The target is a bacterial polymerase nucleotidyl transferase domain-containing protein.

Target sequence: MVDESIVTVVRQYLQTLVERGIPVRYGVIFGSQASGHPNTWSDIDLLVVSPRFDYERRREDVNLLWHIAARTDSRIEPIAVGQRQFEEDDSSAIIEIARREGQKIPLAD

Starting nanobody binder, numbered sequentially along the chain: QVQLVESGGALVQPGGSLRLSCAASGFTPGFVKSRWYRQAPGKEREWVAGIIIIVNDIKYEDSVKGRFTISRDDARNTVYLQMNSLKPEDTAVYYCAKIYVDYRGERYKYWGQGTQVTVSS

Backbone model:
């Protein structure tokens, strides 16, 4: 179970991305925050899941993910993932780990 | 084919200075983030400083603020850590890590093998 303070900053990050024009469906926290022993300086490994990333992976969108991470919580290390890609891609170890061990973070409150 | 090489570690007296380098080779620049870590004997690796390169956002761990400074040379794919006013507690192996994100959004993390810094009292 991911620490609630981490979930809070991730939700804020995802909401900011939506405000900036990325149609985010949800995030997936994985890695040490989800399944390991995080310490104070552990990264927040995060899939940013959007249907846009199934069709178009613009460098500007990737740069924006990292710009907003720096302004929200610099531990956030985002990966752009398509929604169909997250549901169906079995060729990426990171995506398979995130499906199995990750915590999905919806935008809604 | 990406290779990170740290250099600049040495034995110095308290109050001394060192400059560490983290050079990357094997591809053109595209790193989004670079970090320095250190690990003292018998302790966990700890974060020291980092830069999010694309926005030039620099952060330092509290115990090194004001003494350590990150700088960069993008033409040489190198990030530096200037360490001033060194103390015995700064003794550690220093590691750099860099993050590259490709055109598909895939994230790659690279680590160097470390450079030893020893501050003897």
């Amino acid at each position: 179970m991911v620490d609630e303070s981490i979930v809070t900053v991730v939700r804020q990050y995802l909401q900011t991305l939506v405000e900036r024009g990325i149609p985010v469906r949800y995030g997936v926290i994985f890695g040490s925050q989800a399944s390991g022993h995080p310490n104070t300086w552990s990264d927040i490994d995060l899939l940013v899941v959007s249907p846009r990333f199934d069709y178009e992976r613009r460098r500007e969108d990737v740069n924006l993910l990292w710009h907003i991470a720096a302004r929200t919580d610099s531990r956030i290390e985002p990966i752009a993932v398509g929604q169909r890609q997250f549901e169906e891609d079995d060729s990426s170890a990171i995506i398979e780990i995130a499906r199995r061990e990750g915590q999905k973070i919806p935008l809604a409150d | 084919q990406v290779q990170l090489v740290e250099s600049g570690g040495a034995l110095v007296q308290p109050g001394g200075s060192l400059r560490l380098s983290c050079a990357a080779s094997g591809f053109t620049p595209g790193f989004v983030k670079s970090r320095w870590y250190r690990q003292a004997p018998g302790k966990e690796r700890e974060w020291v400083a980092g830069i999010i390169i694309i926005v030039n956002d620099i952060k330092y761990e509290d115990s090194v603020k004001g003494r350590f400074t990150i700088s960069r040379d993008d033409a040489r794919n190198t990030v530096y850590l200037q360490m001033n006013s060194l103390k015995p507690e700064d003794t550690a192996v220093y590691y750099c890590a860099k993050i590259y994100v490709d055109y598909r959004g895939e994230r790659y993390k690279y680590w160097g093998q470390g450079t030893q810094v020893t501050v003897s009292s």

All structures and binding effects described here are predicted by computation, and none has been measured.

## Trial 1: V32Y+I53V

In which direction does V32Y+I53V push binding?

Prediction: Upward, and this variant becomes the incumbent, the design on which further mutations are made. In the binder's CDR1 loop, V32 rests only against target W66. The larger Y32 keeps that contact, reaches target V62 and N63, and hydrogen-bonds to target R59 and N63. CDR2 position 53 makes no lasting contact before or after, so tyrosine is the likelier contributor, though the pairing leaves that unproven.

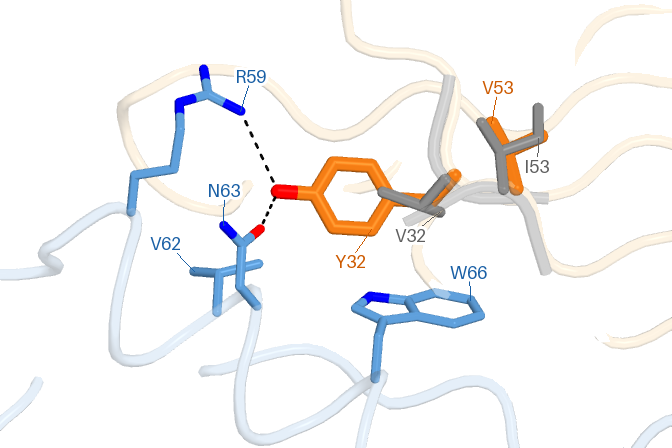
V32Y+I53V with target R59, V62, N63 and W66, showing old side chains in gray, new ones in orange and target residues in blue. Here and below, any dashes link polar atoms that lie close in one sampled model; the text follows the consensus of the predictions, so the two can differ.

## Trial 2: K33A

Is K33A an upgrade over the incumbent for binding?

Prediction: Yes, it's an upgrade, and it is carried forward. In CDR1, K33 forms salt bridges with target D43 and E77 and hydrogen-bonds to the target's S74 backbone. Alanine retains only the packing against target W66. However, binder R35 leaves D43 to take over the S74 and E77 interactions, while framework Y37 settles against D43. Removing the long lysine may let its neighbours fit better.

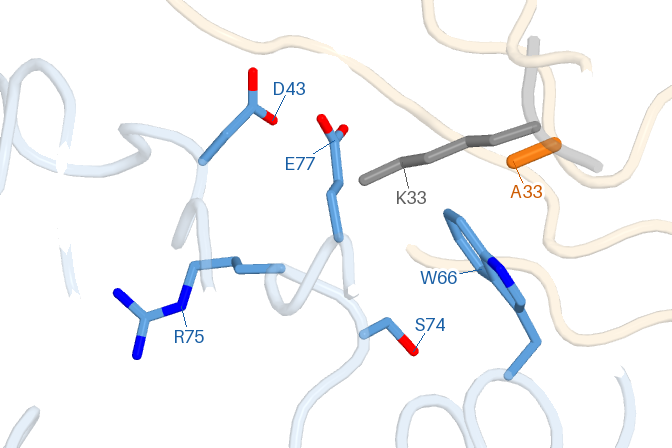
K33A with target D43, W66, S74, R75 and E77.

## Trial 3: V101K

Could you let me know whether V101K tends to improve or spoil binding?

Prediction: It tends to spoil it badly, so the incumbent stays. V101, in CDR3, lies against V62 on a target helix, and its backbone hydrogen-bonds to target R59. The lysine variant cannot be placed reliably on the target. A long, positive side chain plausibly suits neither the nonpolar V62 nor the nearby arginine.

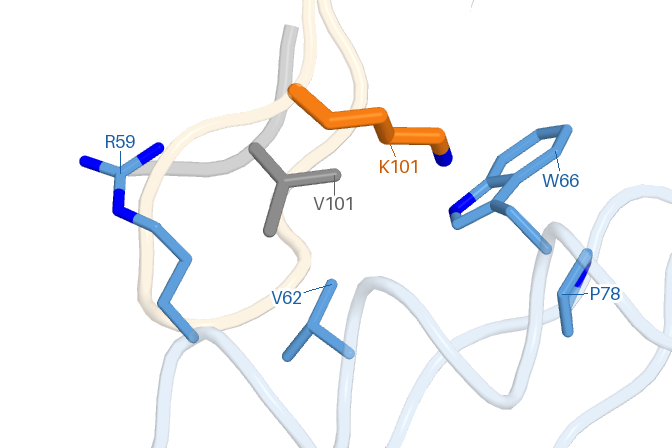
V101K with target R59, V62, W66 and P78.

## Trial 4: V101E

True or false: V101E strengthens binding to the target?

Prediction: False; binding gets weaker, and valine is kept. Glutamate only grazes target R59, V62, W66 and P78, giving up valine's packing and backbone hydrogen bond. Binder I54 also loses target W66. Since both charges fare worse, this spot seems to prefer a compact, nonpolar residue.

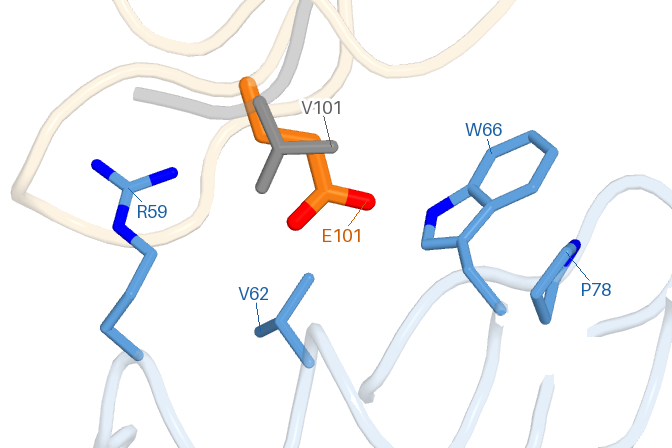
V101E with target R59, V62, W66 and P78.

## Trial 5: D57Y+I99K

Could you help me understand how D57Y+I99K affects recognition of the target?

Prediction: Recognition suffers greatly, and neither mutation is kept. In the incumbent, CDR2 D57 touches target A70 and hydrogen-bonds to target S74, while CDR3 I99 sits against target W66 and E77. The variant has no trustworthy bound structure to compare. Putting a charge where isoleucine meets tryptophan may be costly, but either mutation could be responsible.

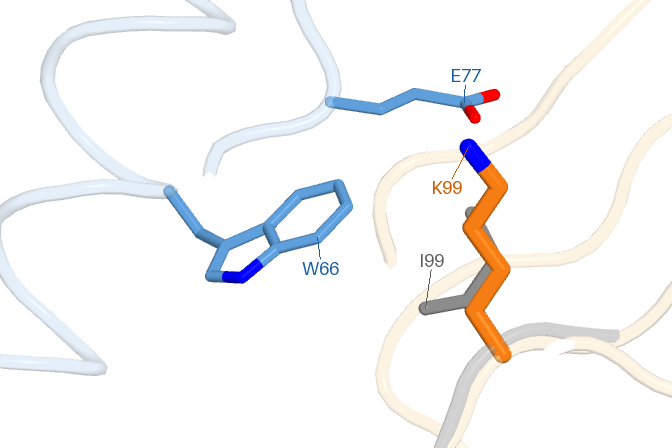
I99K with target W66 and E77, the variant overlaid on the earlier design's pose.

## Trial 6: G105Y

Can you tell me, please, whether binding gets worse or better with G105Y?

Prediction: Most likely neither, so the incumbent stands. G105 in CDR3 merely brushes target R57 and A80. Tyrosine spreads across target R57, R58, R59 and V62 and hydrogen-bonds to the backbones of R57 and R59, while binder D57 loses its hydrogen bond to target S74. The contacts do not readily explain why so much added packing brings no benefit.

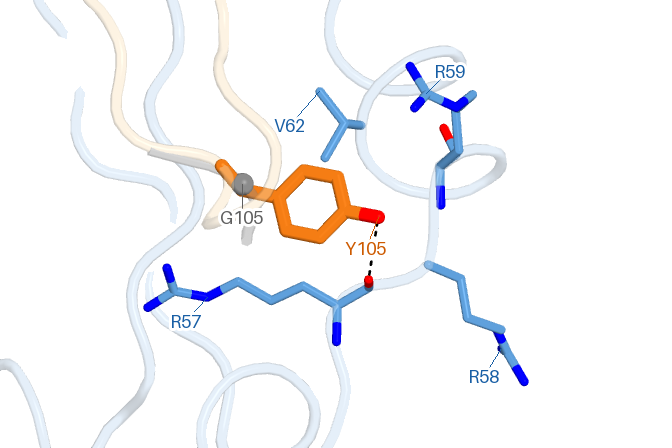
G105Y with target R57, R58, R59 and V62.

## Trial 7: G30D

In which direction does G30D push binding?

Prediction: Upward, and D30 joins the incumbent. Glycine at this CDR1 position has no stable contact, whereas aspartate forms a salt bridge with target R59. Pairing a negative charge with that arginine appears to outweigh the accompanying loss of the hydrogen bond between binder D57 and target S74.

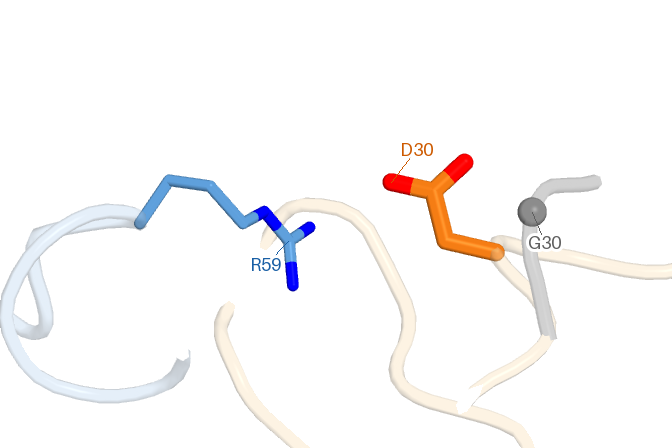
G30D with target R59.

## Trial 8: Y32F+Y103E

Is Y32F+Y103E an upgrade over the incumbent for binding?

Prediction: No, it's a steep downgrade and is set aside. Lacking tyrosine's hydroxyl, F32 still lies against target R59, V62 and W66 but loses the hydrogen bonds to R59 and N63. Binder D30's salt bridge disappears too. CDR3 position 103 hardly meets the target with either residue, which points toward the missing hydroxyl, although Y103E may share the blame.

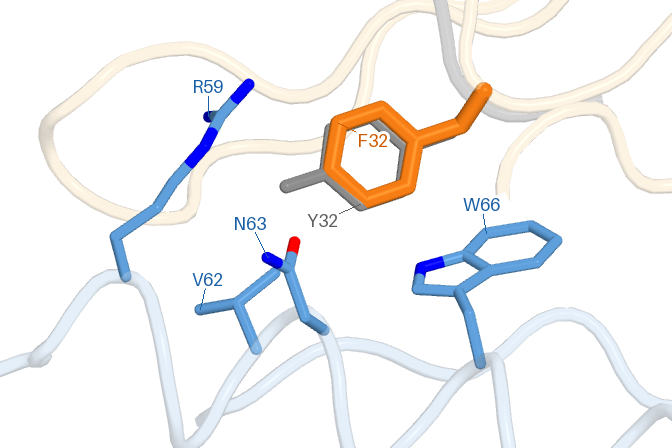
Y32F with target R59, V62, N63 and W66.

## Trial 9: K59F+E106I

Would you let me know whether K59F+E106I tends to improve or spoil binding?

Prediction: It tends to spoil it severely, leaving the incumbent in place. Binder K59, in CDR2, only skims target A70 and S74, and phenylalanine makes fuller contact with both, but binder I52 loses S74. In CDR3, isoleucine cannot maintain E106's salt bridge with target R57. The new packing may be poor compensation for those losses, though the mutations' effects cannot be separated.

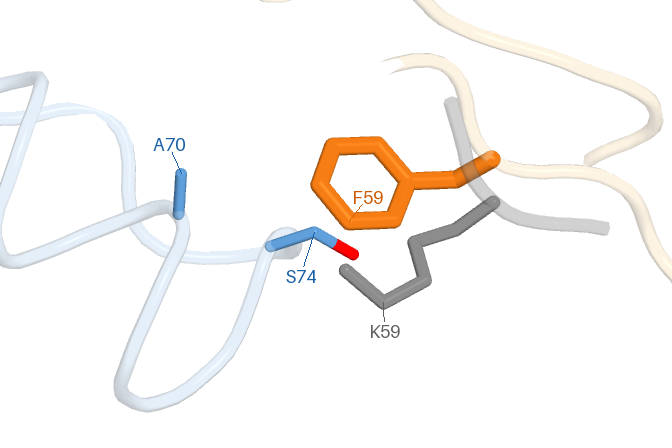
K59F with target A70 and S74.

## Trial 10: I52T+R104I

True or false: I52T+R104I strengthens binding to the target?

Prediction: False; binding gets weaker, and the pair is dropped. I52 in CDR2 spans target W66, A69, A70 and S74, whereas the smaller, polar threonine reaches only A70. CDR3 position 104 keeps its backbone hydrogen bond to target R57. Binder W47 and K59 gain contacts, but binder D30 loses target R59 and binder A33 loses target W66. Thinner nonpolar packing is a plausible cause, though R104I is not cleared.

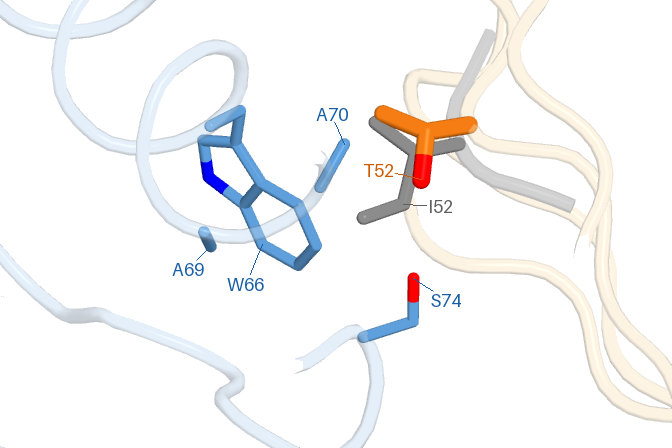
I52T with target W66, A69, A70 and S74.

## Trial 11: I99Y+R107Y

Can you help me understand the effect of I99Y+R107Y on recognition?

Prediction: Recognition suffers heavily, so both CDR3 residues stay as they are. Y99 preserves isoleucine's contacts with target W66 and E77 and adds a hydrogen bond to E77. Y107 still meets target I79 and hydrogen-bonds to E77, but arginine's salt bridge with target D45 and its bond to the E77 backbone are gone. Losing a positive charge beside this acidic patch may hurt, as may fitting in two bulky rings.

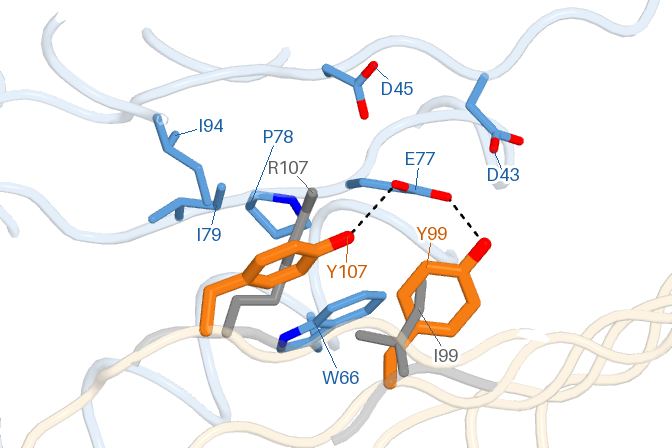
I99Y+R107Y with target residues including D45, W66, E77 and I79.

## Trial 12: I52L

Can you tell me whether binding gets worse or better with I52L?

Prediction: Worse, most likely, and isoleucine remains. Leucine holds on to target W66 and A70 but misses A69 and S74. Binder D57 also slips off target A70, and binder V101 off target V62, despite gains elsewhere. Since the two side chains match in size and are both nonpolar, isoleucine's branching probably fits this surface better.

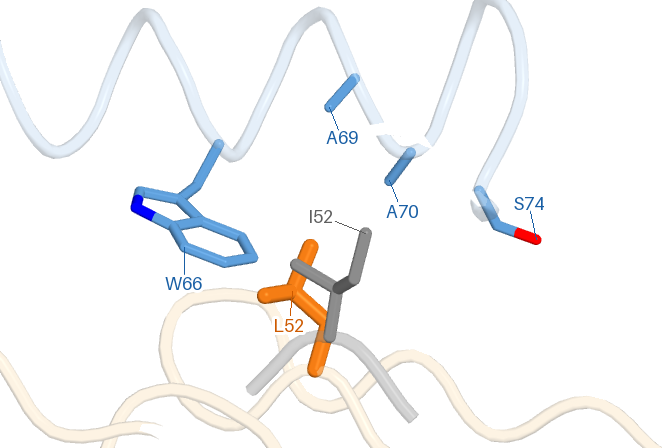
I52L with target W66, A69, A70 and S74.

## Trial 13: D30Y

In which direction does D30Y push binding?

Prediction: Downward, so the incumbent keeps D30. Tyrosine gives up the salt bridge with target R59 and finds no lasting contact of its own. Binder D57 and R107 gain polar interactions with target S74 and E77, respectively, but apparently too little to compensate. This supports the idea that charge is what makes D30 useful.

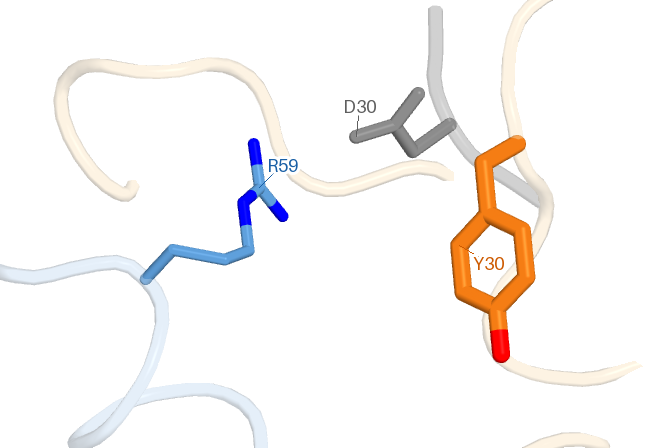
D30Y with target R59.

## Trial 14: K109H

Is K109H an upgrade over the incumbent for binding?

Prediction: No, it's a major downgrade and is not adopted. K109 in CDR3 forms salt bridges with target D43 and E77. With histidine, no dependable bound arrangement emerges, so its contacts are unknown. Being shorter and mostly uncharged at neutral pH, it probably cannot replace lysine between these acidic residues.

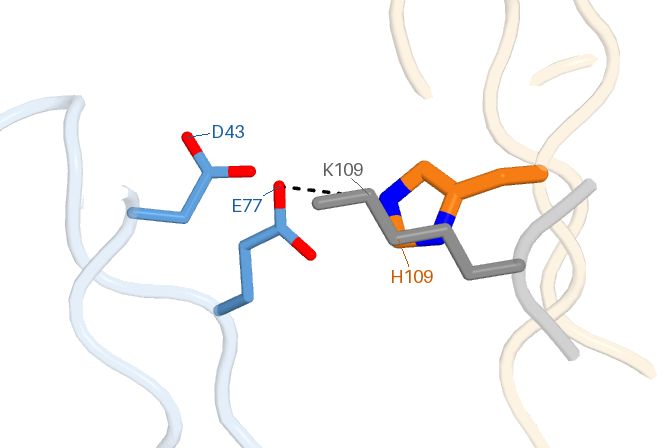
K109H with target D43 and E77.

## Trial 15: Y32H

Could you let me know whether Y32H tends to improve or spoil binding?

Prediction: It tends to spoil it badly, and Y32 stays. Histidine retains target W66 but loses tyrosine's contacts with target R59, V62 and N63. Binder D102 also loses its backbone hydrogen bond to target R59, and binder E106 its salt bridge with target R57. The smaller ring seems unable to span this stretch of helix.

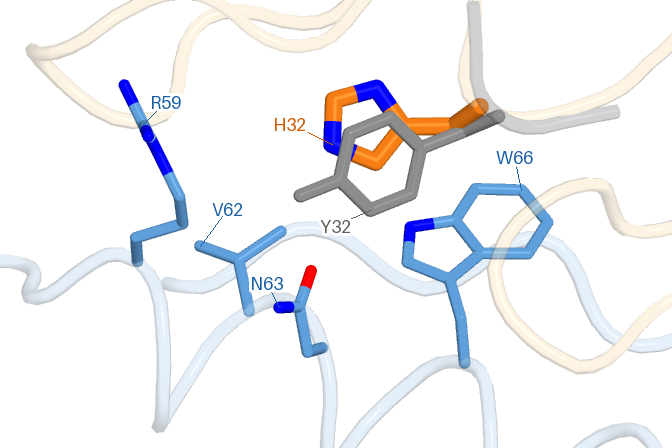
Y32H with target R59, V62, N63 and W66.

## Trial 16: V101E

True or false: V101E strengthens binding now that the incumbent carries D30?

Prediction: False; binding gets much weaker, and valine is again retained. This time glutamate preserves valine's contact with target V62 and forms a salt bridge with target R57. However, binder E106 loses its own bridge to that arginine, and binder D102 its backbone bond to target R59. In both settings, a charge here appears to unsettle neighbouring interactions.

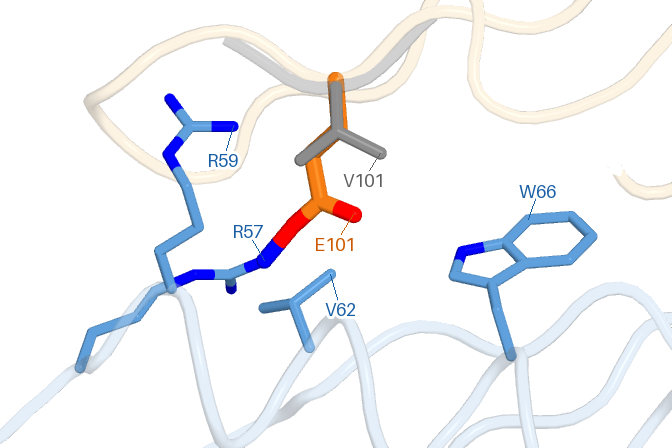
V101E with target R57, R59, V62 and W66.

## Trial 17: Y32K+Y103L

Could you help me understand how Y32K+Y103L affects recognition?

Prediction: Recognition suffers sharply, and the incumbent is unchanged. K32 touches target W66 and hydrogen-bonds to target N63 but loses target R59 and V62. Binder D30, D102 and E106 lose their polar links as well, while position 103 stays on the fringe. Lysine may repel the target's nearby arginines, though its effect is not isolated from Y103L.

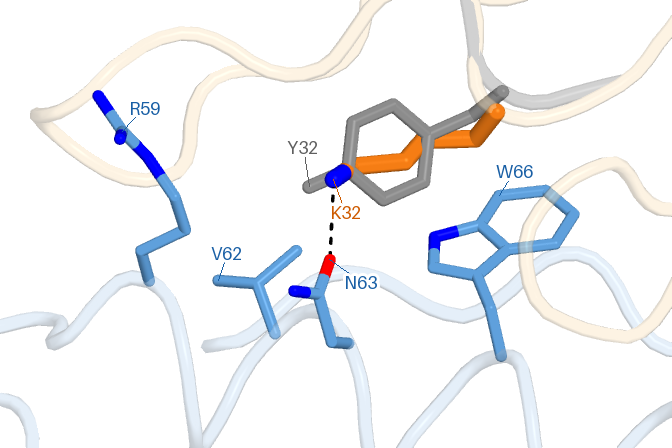
Y32K with target R59, V62, N63 and W66.

## What does this target want from a binder?

The best design overall carries G30D+V32Y+K33A+I53V. It is predicted to bind far better than the starting nanobody, and its interface is modelled with confidence.

Final sequence: QVQLVESGGALVQPGGSLRLSCAASGFTPDFYASRWYRQAPGKEREWVAGIIVIVNDIKYEDSVKGRFTISRDDARNTVYLQMNSLKPEDTAVYYCAKIYVDYRGERYKYWGQGTQVTVSS

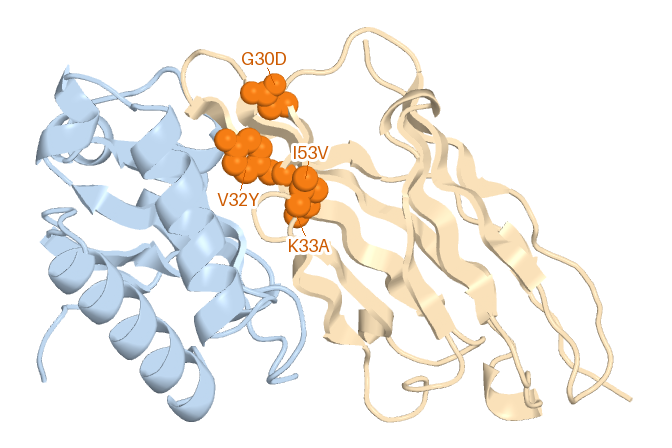
The whole final complex, with the target in pale blue, the binder in pale orange and side chains that differ from the start as orange spheres.

The predictions favor a close, largely nonpolar fit along the target helix around W66. On the binder, that means tyrosine at 32, offering both a ring for packing and a hydroxyl for hydrogen bonding, isoleucine at 52 and a compact valine at 101. Binder I54 and I99 also cover W66, and a small alanine at 33 seems to leave room for binder R35 and Y37.

Around this core, the predictions favor complementary charges. Binder R35, R107 and K109 meet the target's acidic patch of D43, D45 and E77, while binder D30 and E106 pair with target R59 and R57, respectively. Single mutations support the value of D30 and K109, whereas the evidence for E106 and R107 comes from paired changes.

The predictions argue against placing a charge at binder position 101, replacing Y32, reshaping I52 or removing the charges at 30 and 109. Extra contact alone is no guarantee of better predicted binding, as G105Y shows, so each mutation is best judged together with what its neighbours gain or lose.